The target is a DUF5666 domain-containing protein from bacteria.
Target sequence: MRRALAIASALILPSAAFAHHSAIRFDLTIRDNRVSGIVKEWEPANPHTKIVLEITDEKGTRDVEFEGHSRNNYYRGGWRDGMVKVGDKITLIAAPTRDGSDGGYALGVITADGTRF
Starting nanobody, with residues counted straight along the chain: QVKLEESGGGSVQTGGSLRLTCAASGRTDGIFFMGWFRQAPGKEREFVSGILVESGETGYADSVKGRFTISRDNAKNTVDLQMNSLKPEDTAIYYCAALALIFGETYTTVEEYWGQGTQVTVSS

The predicted pose of the binder on its target:
């Protein structure tokens, strides 16, 4: 029943801005936002995972970087090597940026076959 | 369950400083975020500052950048908020919050936990 659909992260909040030395730019209170795309990079690591998706929406096709949980926490959640590959269509449950820019924090990952971690 | 206890609130004059501490106890191994929110009278609760536990990455609301510093002691499961150059508009109840991963059989979920709040009052 789920479809790969880029849910608009077009929450443009006028007060949100990136600052020097500030790392948490995500609104982690929003945990139901979904973003779908084609995997360009999947780099599980500690202390955090780098994810790059090719996203197509009203702004066009572009690569968008997301931050995710540590490798250890994805592994505890059921991720294993080989479950995410470059070229896969996946959906992230992604906390959006506070300023509405591209990006987010991947709280969860849904693979093309429906496996969720 | 995770329990959060705040301390360090109080009254100061404009330009003063306070240090808030939040201690997490219970099942803390899944905590991946700790932070501070505040609620002034008649306003909605707003984000102040937070830290991602594993990376140590921090974030701040624009209104407090340069004045507030968040830090975490991994060994004690505490997070501190050093508040400098306080202004009357910083007057609020400050709440500690934590997000924890719950690793279920089917998939991982996120639970949120809140402290009871501590009052900060900044007089002119």
Everything said here about structure and binding effects comes from computed models, not from measurements.

The first design carried Ile51→Met, in CDR2. The old isoleucine made only marginal contact with the target's Ile24. Here's the takeaway for Ile51→Met: predicted binding held steady, so the starting design stayed the best so far. Met51 had no lasting contact with the target. The likely reason is simple: a side chain that contributed little was swapped for another nonpolar one that also contributed little.

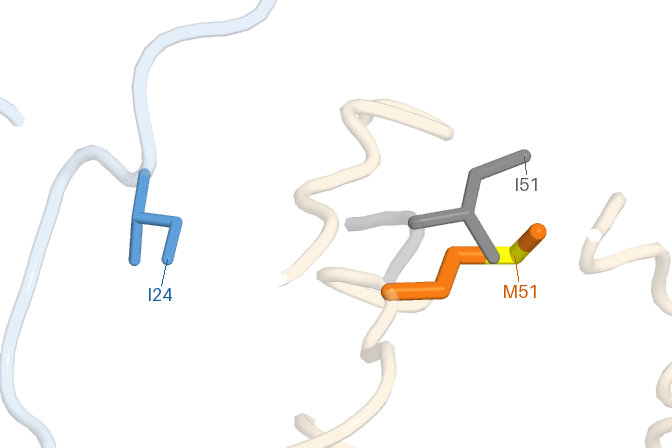
Close-up of Ile51→Met with the target's Ile24; the old side chain is gray, the new one orange and the target's residues blue. The close-ups each come from a single predicted structure, whose polar contacts are dashed; the text counts only contacts that most of the models share.

Next came Glu57→Arg, also in CDR2. Glu57 lay against the target's Ala23 and Ile24, but its negative charge sat close to another negative charge, the target's Glu67. Predicted binding after Glu57→Arg was better than that of the best design so far, and the mutation was kept. The arginine side chain formed a salt bridge with Glu67 and a hydrogen bond to the backbone of Ala23. Swapping a like-charge clash for an attraction probably explains much of the gain.

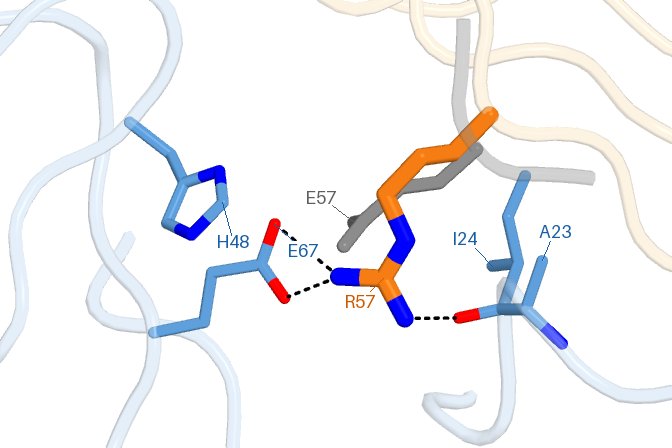
Close-up of Glu57→Arg with the target's Ala23, Ile24, His48 and Glu67.

The following design combined four mutations: Gly50→Arg and Glu54→Asp in CDR2, with Leu99→Ile and Leu101→Gly in CDR3. Gly50 hardly met Ile24, Glu54 hydrogen-bonded to the target's Ser70 and Asn73, Leu99 sat against Leu28, and Leu101 against His69 and Asn73. Against the target, this variant was predicted to perform far worse than the best design so far, so all four were dropped. The model gave no trustworthy placement of the binder, so there are no new contacts to read. Losing the Leu101 side chain may have hurt, since glycine has nothing to pack with, but the four effects can't be separated.

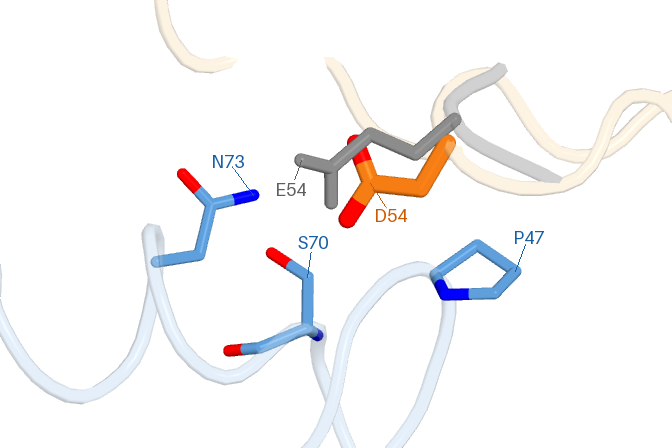
Close-up of Glu54→Asp, laid onto the earlier design's pose, with the target's Pro47, Ser70 and Asn73.

Leu52→Trp was a single mutation in CDR2, where Leu52 packed against the target's Ile24. The predictions classed it as affinity-reducing, a plain loss, and leucine stayed. Trp52 actually reached more of the target, touching Leu28, His48 and Tyr105. However, Thr58 lost its backbone pairing with Ile24, and Val110 lost its backbone hydrogen bond to Arg31. Perhaps the bulky tryptophan fitted only at the expense of its neighbors.

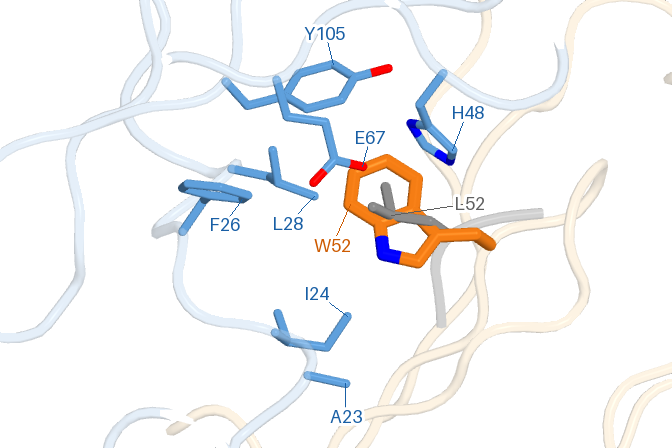
Close-up of Leu52→Trp with the target's Ala23, Ile24, Phe26, Leu28, His48, Glu67 and Tyr105.

Another four-part design paired Leu52→Phe in CDR2 with Tyr107→Pro, Thr108→Gly and Thr109→Glu in CDR3. Leu52 packed on Ile24 and Tyr107 on Arg116, both in the target. Thr108 only grazed Gly77 and Arg116, and Thr109 had no lasting contact. When these mutations were introduced together, the complex with the target was predicted to be tighter, and all four were carried forward. Phe52 packed against Ala23, Leu28, His48 and Tyr105, Gly108 made a backbone hydrogen bond to Arg116, and Glu109 formed a salt bridge with that same arginine. Opposite charges at Glu109 and Arg116 plausibly helped, but no single mutation can claim the gain.

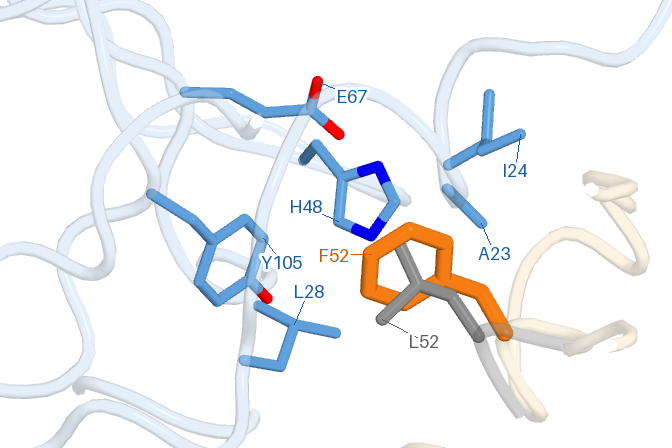
Close-up of Leu52→Phe with the target's Ala23, Ile24, Leu28, His48, Glu67 and Tyr105.

Then Phe32→Glu in CDR1 was combined with Gly108→Ala in CDR3. Phe32 packed on the target's His69 and Leu107, while Gly108 held its backbone hydrogen bond to Arg116. Owing to this pair, the complex was predicted to weaken by a large margin, and neither mutation was kept. Glu32 did find hydrogen bonds to His69, Asn73 and Tyr105, but Ala108 lost the one to Arg116, and Glu109 lost its salt bridge there. Putting a charge where an aromatic ring had packed on Leu107 is one likely cause, though the two mutations weren't tested apart.

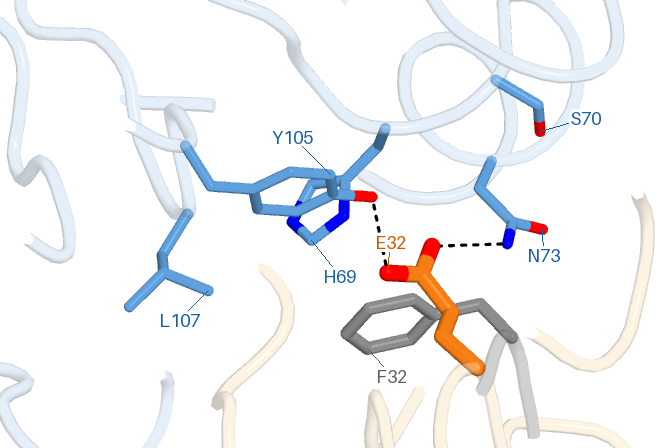
Close-up of Phe32→Glu with the target's His69, Ser70, Asn73, Tyr105 and Leu107.

Leu99→Tyr changed one CDR3 residue that packed against the target's Leu28. The takeaway for Leu99→Tyr: predicted binding improved, and tyrosine became part of the best design so far. Tyr99 still packed on Leu28, and nearby Glu112 now packed on Arg31 as well. Not everything got better, since Glu109 lost its contacts with Arg116. The larger aromatic side chain may simply cover this patch better.

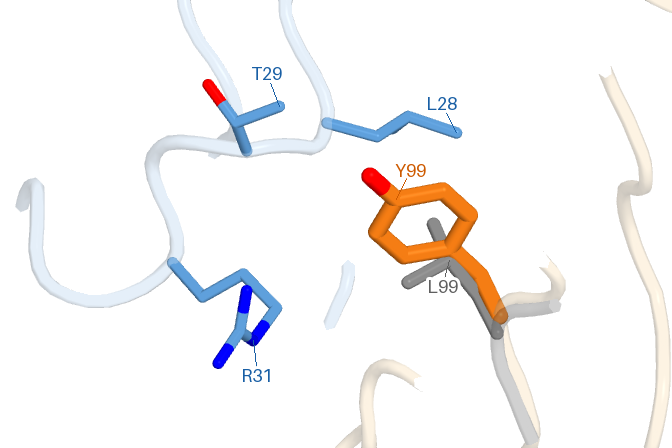
Close-up of Leu99→Tyr with the target's Leu28, Thr29 and Arg31.

The next design carried Phe32→Met and Phe33→Lys in CDR1, Glu54→Arg in CDR2 and Tyr99→Leu in CDR3, the last one undoing the previous step. Phe32 packed on the target's His69, Tyr105 and Leu107, Phe33 and Tyr99 both packed on Leu28, and Glu54 hydrogen-bonded to Ser70 and Asn73. Predicted binding after these four mutations was far worse than that of the best design so far, and all were dropped. No reliable pose came out, so the new contacts are unknown. A charged lysine facing Leu28 is a poor match on chemical grounds, but its share of the loss can't be isolated.

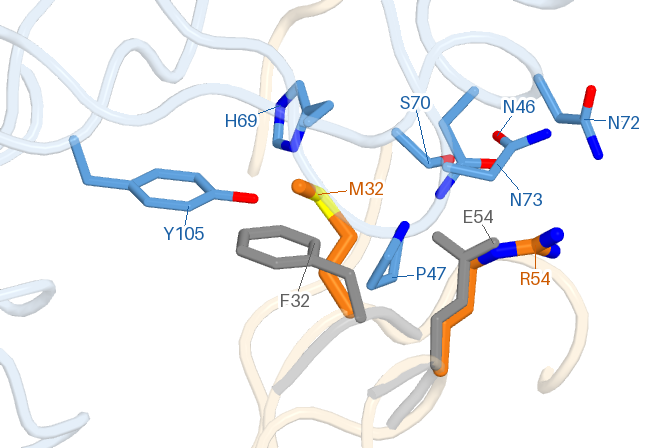
Close-up of Phe32→Met and Glu54→Arg, laid onto the earlier design's pose, with the target's Asn46, Pro47, His69, Ser70, Asn72, Asn73 and Tyr105.

Gly50→Lys and Phe52→Ile in CDR2 were then joined with Pro107→Asn and Gly108→Asp in CDR3. Gly50 had no steady contact, Phe52 packed on the target's Ala23, His48 and Tyr105, Pro107 grazed Gly77, Arg116 and Phe117, and Gly108 held its backbone hydrogen bond to Arg116. Against the target, this variant was predicted to perform far worse than the best design so far, which stayed unchanged. Again the pose was unreliable. Losing the aromatic ring at 52 may have contributed, but the data don't single it out.

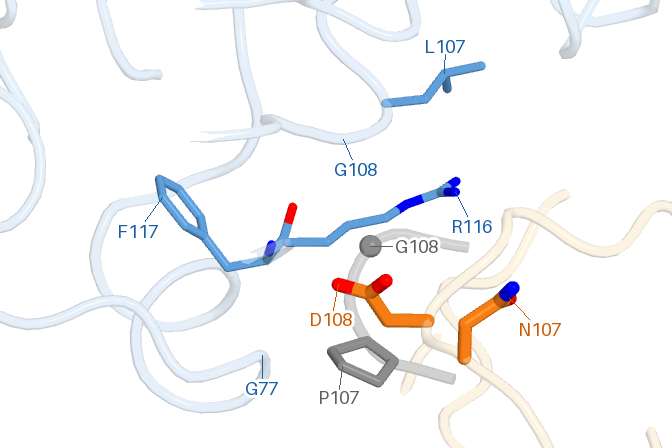
Close-up of Pro107→Asn and Gly108→Asp, laid onto the earlier design's pose, with the target's Gly77, Leu107, Gly108, Arg116 and Phe117.

Phe103→Tyr tested one CDR3 residue on its own. Phe103 packed on the target's Arg76. The predicted classification was strongly affinity-reducing, so phenylalanine stayed. Oddly, Tyr103 packed on both Arg76 and Gly77, so the contacts don't explain the drop.

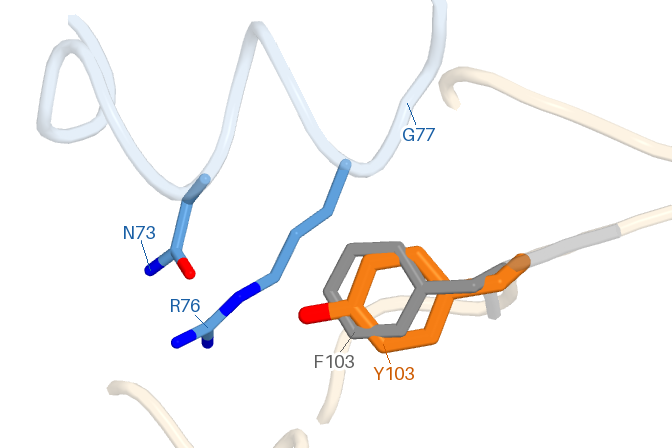
Close-up of Phe103→Tyr with the target's Asn73, Arg76 and Gly77.

Phe103→Tyr also appeared with Glu105→Thr, another CDR3 change. Phe103 was packing on Arg76 as before, and Glu105 had no steady contact with the target. With both mutations introduced, the complex was predicted to be far weaker, and neither was kept. Tyr103 even gained a hydrogen bond to Arg76, while Thr105 still touched nothing consistently. Gly108, though, lost its backbone hydrogen bond to Arg116. Since Phe103→Tyr alone had already caused a large loss, Thr105 needn't be to blame; at the least, it was no rescue.

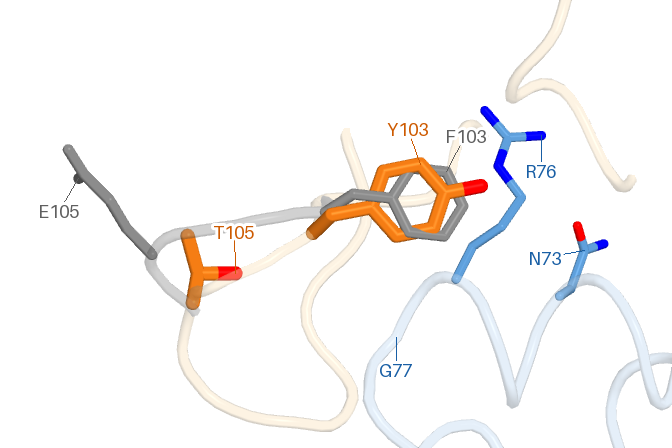
Close-up of Phe103→Tyr and Glu105→Thr with the target's Asn73, Arg76 and Gly77.

Three CDR2 mutations, Phe52→Tyr, Glu54→Ile and Ser55→Asn, came together with Pro107→Leu in CDR3. Phe52 packed on the target's Ala23, His48 and Tyr105, Glu54 hydrogen-bonded to Ser70 and Asn73, Ser55 packed on Pro47, and Pro107 made only light contact. Owing to this set, the complex was predicted to weaken greatly, and the best design so far stood. There was no dependable pose to inspect. Isoleucine can't replace the hydrogen bonds of Glu54, which may be part of the reason.

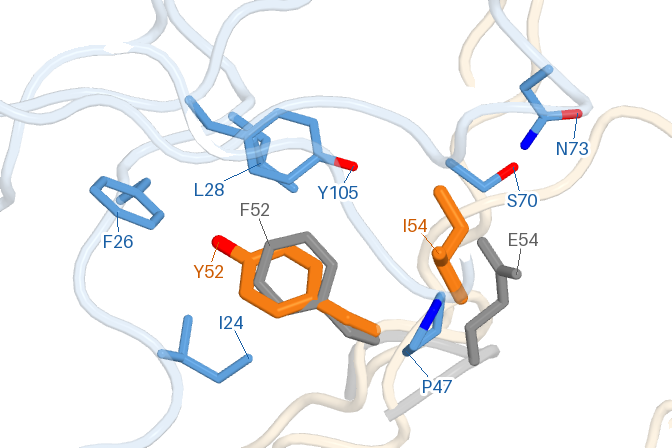
Close-up of Phe52→Tyr and Glu54→Ile with the target's Ile24, Phe26, Leu28, Pro47, Ser70, Asn73 and Tyr105.

Glu112→Ile, in CDR3, removed a glutamate that packed on the target's Arg31 and formed a salt bridge with it. The takeaway for Glu112→Ile: predicted binding held about steady, so the mutation wasn't adopted. Ile112 packed on Thr29 and Arg31, and Tyr99 picked up contact with Thr29. The new nonpolar packing probably made up for the lost salt bridge.

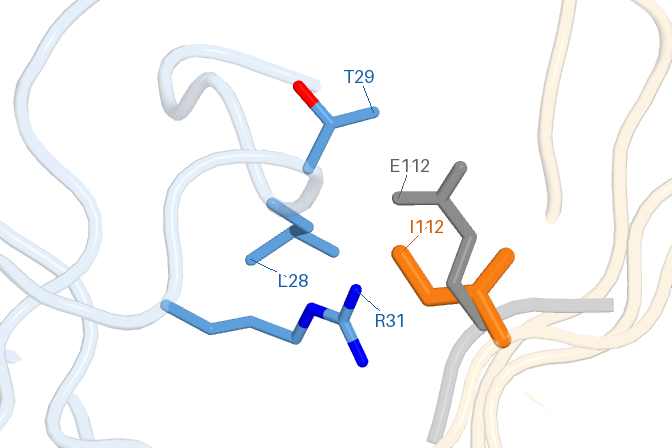
Close-up of Glu112→Ile with the target's Leu28, Thr29 and Arg31.

Thr58→Glu changed a CDR2 residue that lightly touched the target's Ser22 and Ala23. Predicted binding after Thr58→Glu was about on par with that of the best design so far, which was left as it was. Glu58 brushed only Ala23, so a side chain at the margin probably had little to lose.

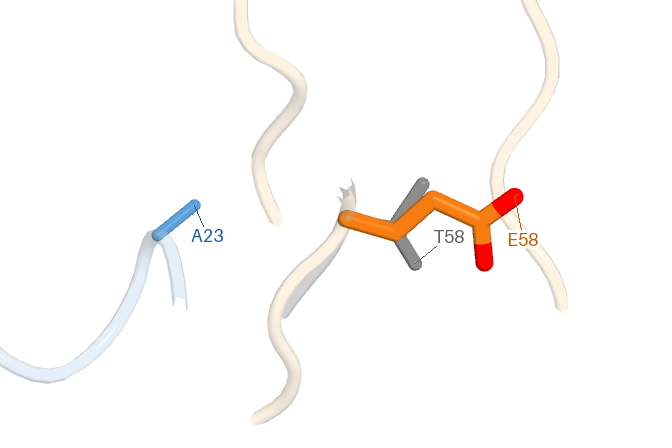
Close-up of Thr58→Glu with the target's Ala23.

Finally, Glu112→Ile returned alongside Thr106→Lys, also in CDR3. Glu112 still had its salt bridge with Arg31, and Thr106 had no steady contact with the target. Against the target, the double variant was predicted to perform better than the best design so far, and both mutations were kept. Ile112 again packed on Thr29 and Arg31, but Lys106 made no steady contact. Glu112→Ile alone had been roughly neutral, so the gain appeared only with Lys106 present; the contacts don't show why, and Lys106 was never tested alone.

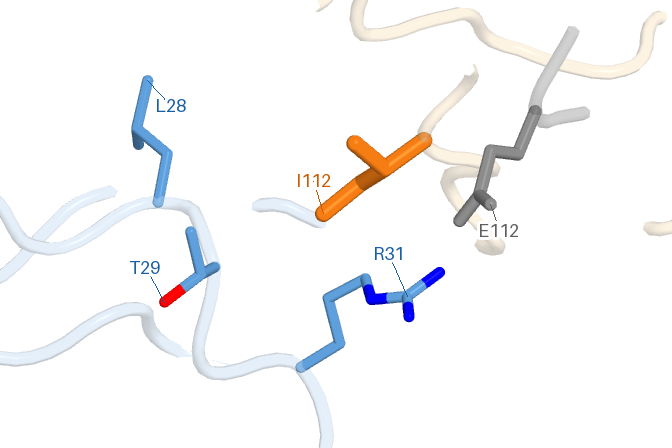
Close-up of Glu112→Ile with the target's Leu28, Thr29 and Arg31.

That last design is the overall best, and it was predicted to bind far better than the starting one.
Final nanobody: QVKLEESGGGSVQTGGSLRLTCAASGRTDGIFFMGWFRQAPGKEREFVSGIFVESGRTGYADSVKGRFTISRDNAKNTVDLQMNSLKPEDTAIYYCAAYALIFGEKPGEVEIYWGQGTQVTVSS

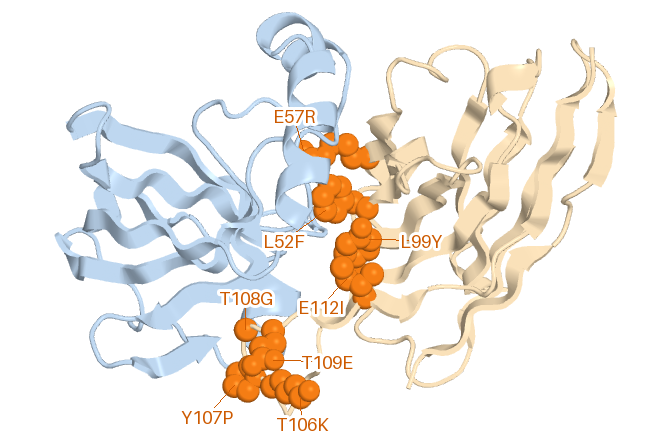
The whole final complex, with the target in pale blue, the binder in pale orange and the side chains that differ from the start as orange spheres.

So what does this target want from a binder? The predictions favor a largely aromatic, nonpolar surface with a few well-placed charges. The clearest single-mutation lessons are Arg57, which pairs with the target's Glu67, Tyr99, which packs on Leu28 and Thr29, and Phe103, which lies against Asn73, Arg76 and Gly77 and shouldn't become tyrosine. At 52, Phe is the favored choice, although it arrived with three other mutations; Trp was worse by itself, and Ile and Tyr appeared only in losing groups.

Keep Phe32, Phe33 and Leu101 nonpolar, and keep Glu54 for its hydrogen bond to Ser70. Every replacement at these positions came in a group that lost badly, so that advice is cautious. The same goes for leaving Gly50 small and Gly108 as glycine, whose backbone bonds to Arg116. Position 112 accepts Glu or Ile, with Ile favored next to Lys106, while 51 and 58 tolerate change without repaying it. Above all, avoid placing charge where the aromatic residues pack, and don't judge a mutation by its contact count: Trp52 and Tyr103 both reached more of the target and were still predicted to bind worse.